Designing an antibody Fv against the DRBM domain of ribonuclease 3

The target is the DRBM domain of ribonuclease 3 from Lactococcus lactis subsp. lactis.

Target sequence (residues written without a prefix): DYKTELQEVLQIGGETTISYKILKEEGPAHDRSFVAAVFNNGKELGRGLGKSKKVAEQKAAENAIKGQNH

Starting Fv (heavy chain H: and light chain L:, each numbered sequentially): VH: QLQLQESGPGLVKPSETLTLTCTVSGGPLLLVTYAWVWIRQPPGKGLEWIGHIYFSLTANYNPSLKSRVTVSVDTSKNQFSLKLNSVAATDTALYYCARLFLGRSVAAFDIWGQGTLVTVSS VL: QSALTQPASVSGSPGQSITISCTGTSSDIGSYKYLSWYQQHPGKAPELMIYKVSERPSGVSDRFSGSKSGNTASLTISGLQAEDEADYYCSSATGSGTFVFGGGTKLTVL

A model of the two together, with the target as the first chain:
């Protein structure tokens, strides 16, 4: 679970403020995609795309950990 | 592959400031999974964690040294640095820079520099 | 003063197994899996041998194994060889985002 891993990584570093936001929804109603971003103390760490808000957030966390862009 | 190299003066006078620099080659500094660390070892003694700095430029320090120590990053040179104020003979040690790897239940110093000896003497 | 207690020395003969202990508190080893072991030969930098209590980095012999029980972690070296003679340090993260090392153990191979 990448959200859990990111939380652990940031907590070891002494960081305490992690938040996720859905930046936008795209596509037709029956095939909607979500873009999520994860922030640490207001600074964006990564973004993810997914078919649900939960999947998009997990992808954002994964991309933050791996240092990947979309 | 990733390599770390310490640089700085070998001799520092008491009450002055010690500045050491670690040059990182073979990879970037600012990744969420890495922190950059200073560890020292007085002659004939054990290892002491001094402090480390994260990608966010937030740093944590050994409470015993916190009032005198600063760690910083220069991304343009791919370097991080240690500044230790008001040195005394007890600060004589071999100083290492290292990488702290962070992951799921992981926190370990996986890559080390060769170390640089700093002697505090008149 | 070290927050993690290790024996000052341990010895063994070639081919034997030995164990080095590292005792901390419920605030470090007892609560977290951020326990690691380092080998340091004279004149050399430390090298990571075990992380996450029991995991070996690539390139480290399977003769080295780690475990923990309660507030005590253990490094076991099987099939002891002359080149294993070195100083060994344990390290752990704390709950406050800091790190501590054990005082070190000198392993002598007789």

All structures and changes in binding described here are predicted, not measured.

1. H:V32, in CDR-H1, lightly touches L6, V9 and A64. How does H:V32I affect binding? Predicted binding is about the same, so the starting design remains the baseline. Isoleucine packs against L6, L45, A64 and Q68, and its backbone hydrogen-bonds to Q68. There seems to be room for the extra methyl group, but little to gain from it.

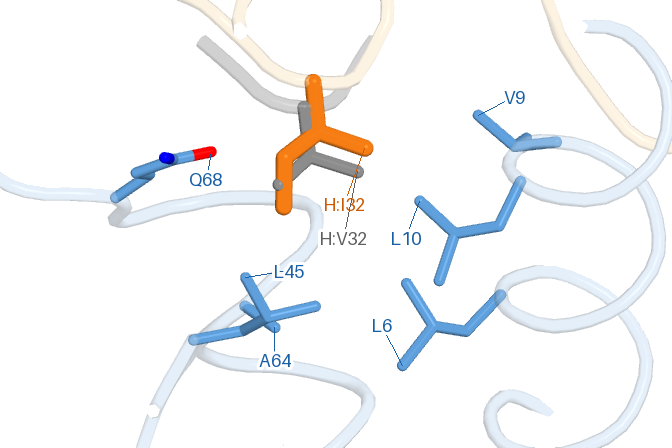
H:V32I near L6, V9, L45, A64 and Q68, with the old side chain gray, the new one orange and target residues blue. In every panel, a dashed line is a polar contact in that particular model; only those that persist from model to model count as bonds in the text.

2. H:A35, in CDR-H1, has no lasting contact with the target. Is it true that H:A35Q would impair recognition? No, recognition is predicted to improve, and the replacement joins the baseline. Glutamine just reaches I12 and G13, so its greater length may fill a gap at the end of that target helix.

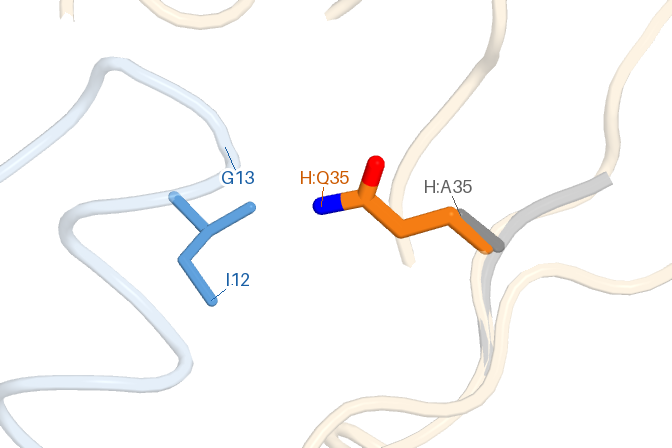
H:A35Q beside target residues I12 and G13.

3. In CDR-H2, H:Y54 rests on L10, H:F55 rests on L45 and H:S56 grazes N40. In CDR-H3, H:R104 brushes D1, T4, E5 and E8. Does combining H:Y54F, H:F55Y, H:S56N and H:R104I help, hurt or make no difference? It hurts predicted binding, and the baseline stays. No reliable bound structure emerges, and the loss cannot be assigned to any one replacement.

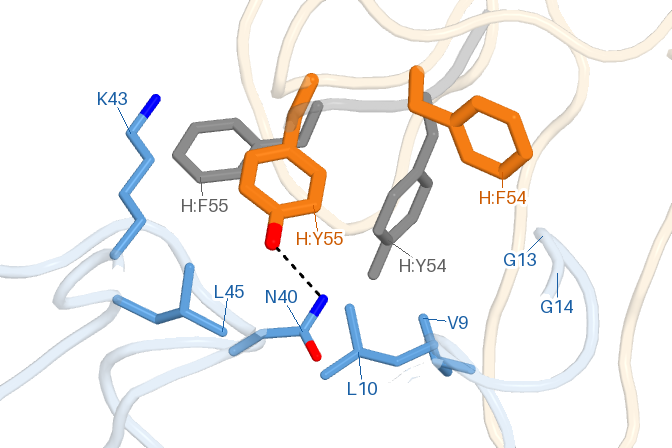
H:F55Y and H:Y54F with target residues V9, L10, G13, N40 and L45.

4. H:L31 grazes G67, H:R104 brushes D1, T4, E5 and E8, the H:S105 backbone hydrogen-bonds to E8, and L:G97 skims I12 and G14. What happens to binding with H:L31Y, H:R104H, H:S105H and L:G97M together? Computed binding is impaired, and none is kept. The modelled complex is too uncertain to show why.

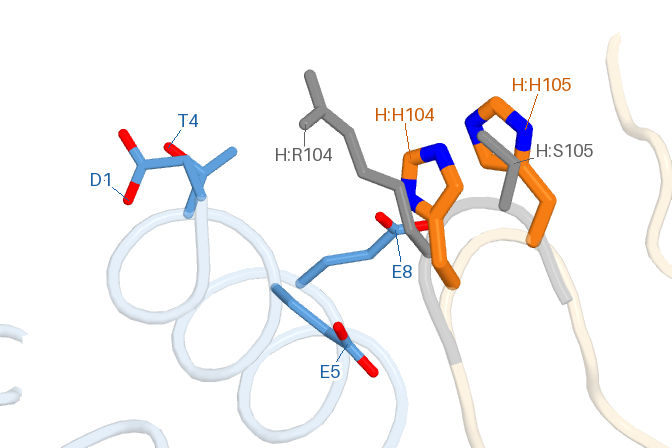
H:R104H and H:S105H with target residues D1, T4, E5 and E8.

5. H:Q35 lightly touches I12 and G13. Would H:Q35E impair recognition? Yes, predicted recognition suffers, so glutamine stays. There is no dependable structure to inspect. Since the two side chains are nearly the same shape, the likely cost is placing a negative charge in a partly buried spot.

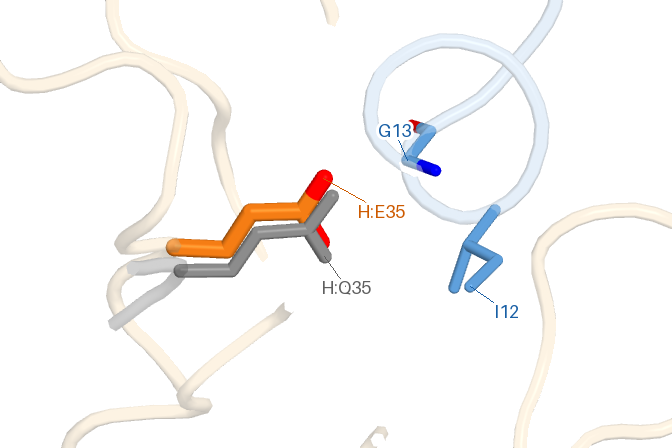
H:Q35E beside target residues I12 and G13.

6. H:T33 grazes V9 and I65, H:F55 rests on L45, H:R104 brushes D1, T4, E5 and E8, and L:G97 skims I12 and G14. Is the set H:T33R, H:F55Y, H:R104I and L:G97R helpful, harmful or neutral? It is predicted to help, and all four enter the baseline. H:R33 forms a salt bridge with E5, while H:Y55 lies against L10 and L45 and hydrogen-bonds to N40. H:I104 packs against E5, and L:R97 against G14. Any of these could contribute. H:F55Y and H:R104I also appear in step 3, which hints that the trouble there lies with H:Y54F, H:S56N or that particular combination.

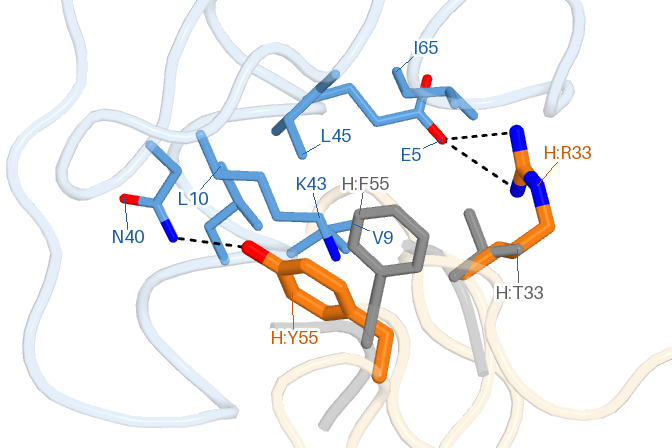
H:F55Y and H:T33R with target residues E5, V9, L10, N40, L45 and I65.

7. H:S105, in CDR-H3, hydrogen-bonds to E8 through its backbone. What does H:S105R do to binding? Modelled binding is essentially unchanged, and serine stays. Arginine makes the same backbone bond and adds no salt bridge, which probably explains why the side chain matters little.

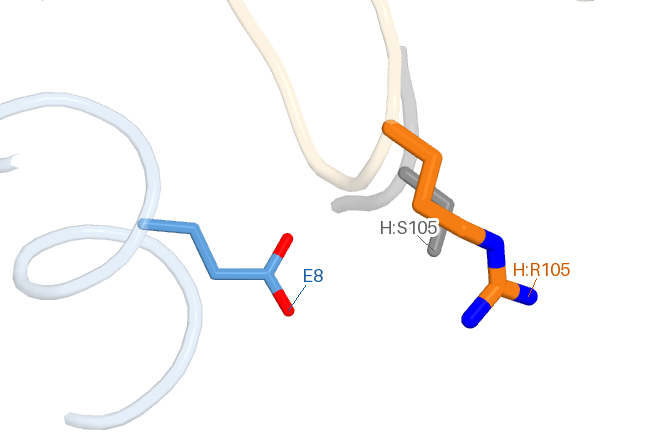
H:S105R beside target residue E8.

8. H:L31, in CDR-H1, only grazes G67. Is it true that H:L31K would weaken recognition? No, predicted recognition holds steady, and the baseline keeps leucine. Lysine hydrogen-bonds to the K66 backbone. Nearby, H:L30 gains a backbone hydrogen bond with N69, H:R33 meets I65 and H:Y55 meets N69. These contacts near the target's C-terminus may be too exposed or mobile to add much.

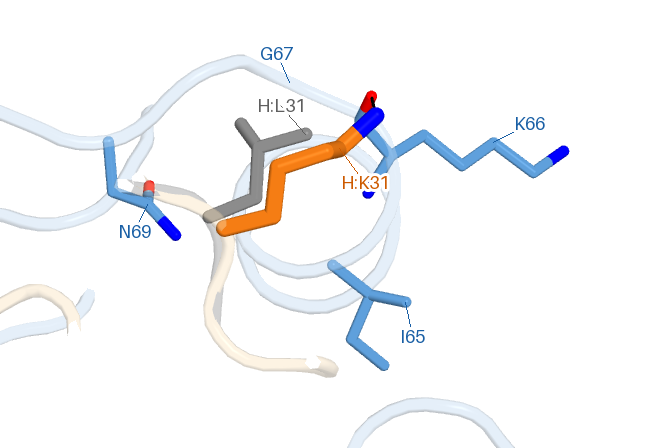
H:L31K with target residues I65, K66, G67 and N69.

9. L:R97, in CDR-L3, lies against G14. Does L:R97N help, hurt or do neither? The prediction is neutral, and arginine remains. Asparagine packs against G13 and hydrogen-bonds to the backbones of I12 and G13. One set of contacts apparently substitutes for another, suggesting that positive charge is not essential here.

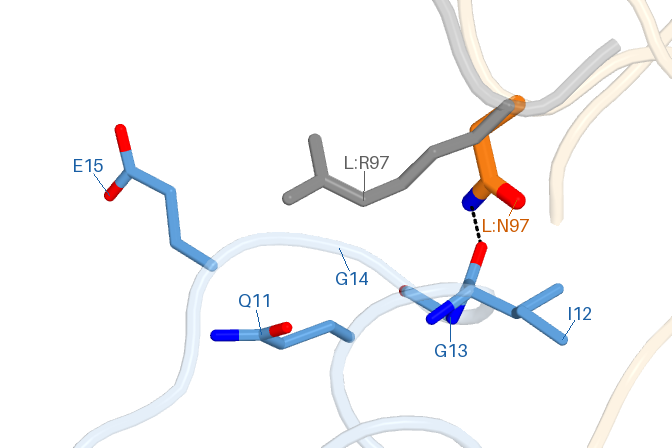
L:R97N along target residues Q11 to E15.

10. L:F99, also in CDR-L3, makes no consistent target contact in the baseline. How does binding respond to L:F99Y? Predicted binding improves, and tyrosine is carried forward. Its faint contact with I12 hardly explains the gain, though the added hydroxyl might help position the neighbouring loops.

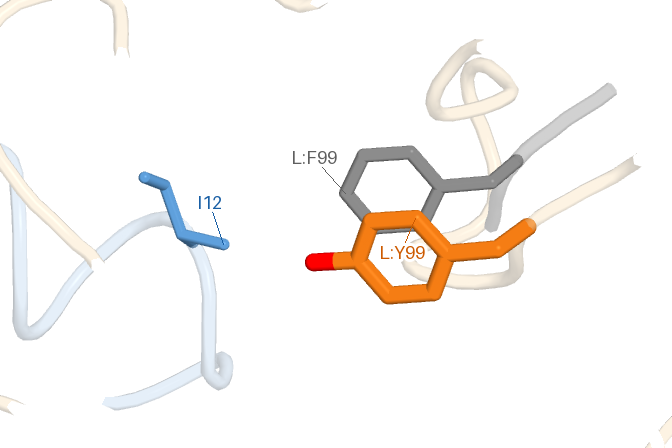
L:F99Y beside target residue I12.

11. H:G103, in CDR-H3, sits in light contact with E5, E8, V9 and I12. Would H:G103R impair recognition? Yes, the predicted loss is large, and glycine stays. Arginine only brushes E5, E8 and V9. Although H:I104 gains packing against E8, the salt bridge between H:R33 and E5 disappears. A bulky residue so close to the helix probably crowds the site and displaces that charge pair.

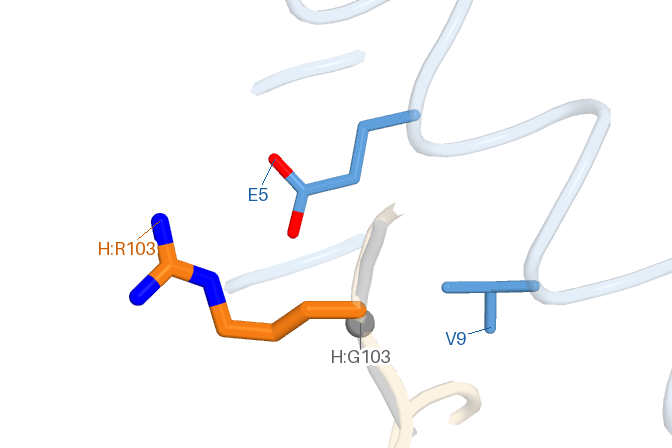
H:G103R with target residues E5 and V9.

12. H:T58, in CDR-H2, has no stable target contact in the baseline. Is H:T58K a help, a hindrance or neutral? It hinders computed binding and is dropped, even though lysine forms a salt bridge with E15. The contacts do not explain the loss. Perhaps the pair fails to repay the cost of shedding water and immobilising a long side chain.

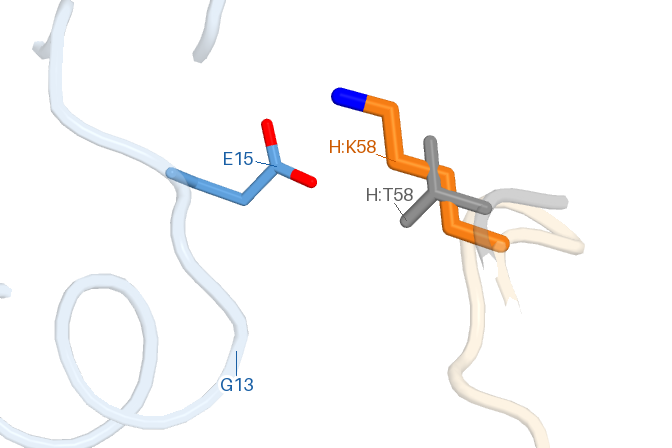
H:T58K with target residues G13 and E15.

13. H:L31 still just touches G67. What is the effect on binding of H:L31Y alone? Predicted binding is impaired, so leucine stays. Tyrosine hydrogen-bonds to the I65 backbone and packs against I65, K66 and G67. H:V32 and H:R33 also gain contact with I65, and H:I104 with E8. These added contacts leave the loss unexplained. As flexible lysine is tolerated here, the rigid ring may force a less favourable fit.

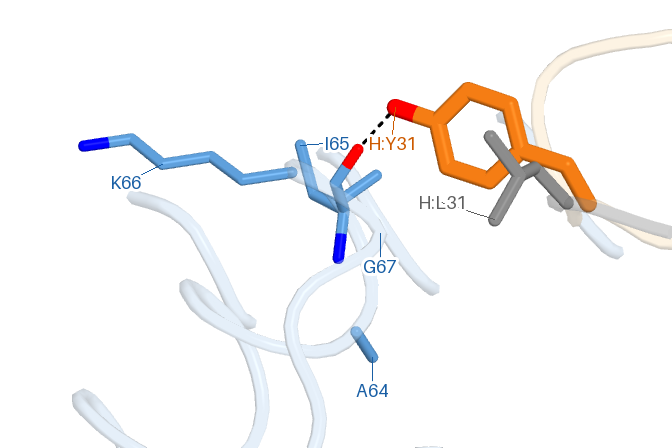
H:L31Y along target residues A64 to G67.

14. H:Y55, in CDR-H2, covers L10 and L45 and hydrogen-bonds to N40. Is it true that H:Y55L would weaken recognition? Yes, modelled recognition falls sharply, and tyrosine is retained. Leucine merely skims L10, N40, K43 and L45, and the hydrogen bond is gone. H:V32 shifts from V9 to L6, and H:R33 picks up I65. Being hydrophobic appears insufficient here without the reach and broad face of a ring.

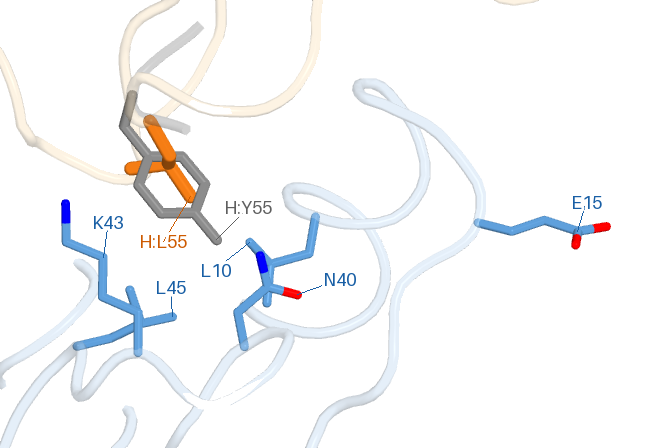
H:Y55L with target residues L10, N40, K43 and L45.

15. L:A93, in CDR-L3, has no persistent contact with the target. Does L:A93L help, hurt or change nothing? It helps predicted binding and joins the baseline. Leucine makes only light contact with I12, so the benefit may also come from filling space among the binder's own loops.

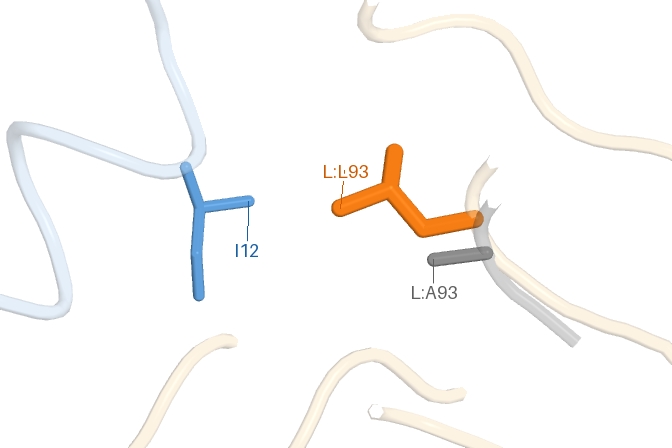
L:A93L beside target residue I12.

The best design is the baseline after step 15, carrying H:T33R, H:A35Q, H:F55Y, H:R104I, L:A93L, L:G97R and L:F99Y. It is predicted to bind far better than the starting Fv, and its interface is modelled with confidence.

Final sequence: VH: QLQLQESGPGLVKPSETLTLTCTVSGGPLLLVRYQWVWIRQPPGKGLEWIGHIYYSLTANYNPSLKSRVTVSVDTSKNQFSLKLNSVAATDTALYYCARLFLGISVAAFDIWGQGTLVTVSS VL: QSALTQPASVSGSPGQSITISCTGTSSDIGSYKYLSWYQQHPGKAPELMIYKVSERPSGVSDRFSGSKSGNTASLTISGLQAEDEADYYCSSLTGSRTYVFGGGTKLTVL

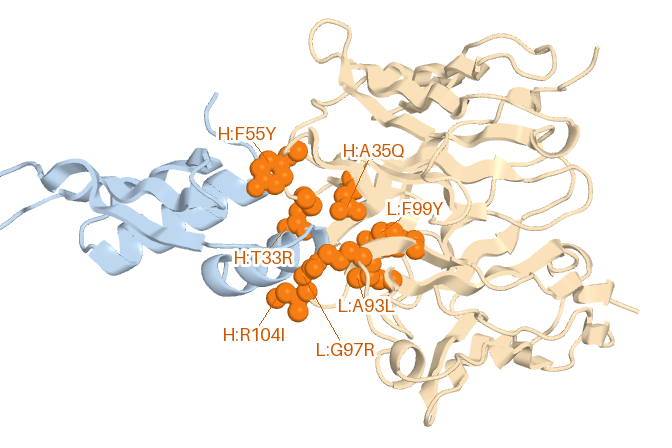
The whole final complex, with the target pale blue, the binder pale orange and side chains that differ from the start as orange spheres.

The predictions favour a binder that covers the target's hydrophobic V9, L10, I12 and L45 and makes polar contacts around them. The clearest preference is for an aromatic residue at H:55, where tyrosine lies against L10, K43 and L45 and hydrogen-bonds to N40. Aliphatic H:V32 covers V9, L10 and L45, while H:L102 and L:Y34 close around I12. Near I12, the predictions also prefer glutamine at H:35, leucine at L:93 and tyrosine at L:99, although each only brushes the target when introduced.

On the acidic side of the helix, the favoured arrangement pairs H:R33 with E5, rests H:I104 against E5 and E8, and gives E8 hydrogen bonds from L:Y34 and the H:S105 backbone. H:Y54 and L:R97 hydrogen-bond to the target backbone at V9 and Q11, respectively. There is some freedom, since H:L31K, H:V32I, H:S105R and L:R97N each leave expected binding about the same.

The predictions argue most strongly against leucine at H:55 and against replacing the small H:G103 with arginine. They also disfavour glutamate at H:35, lysine at H:58 and tyrosine at H:31. Extra contacts, even a salt bridge, do not by themselves bring better predicted binding, and those added along the target's C-terminal end bring no gain.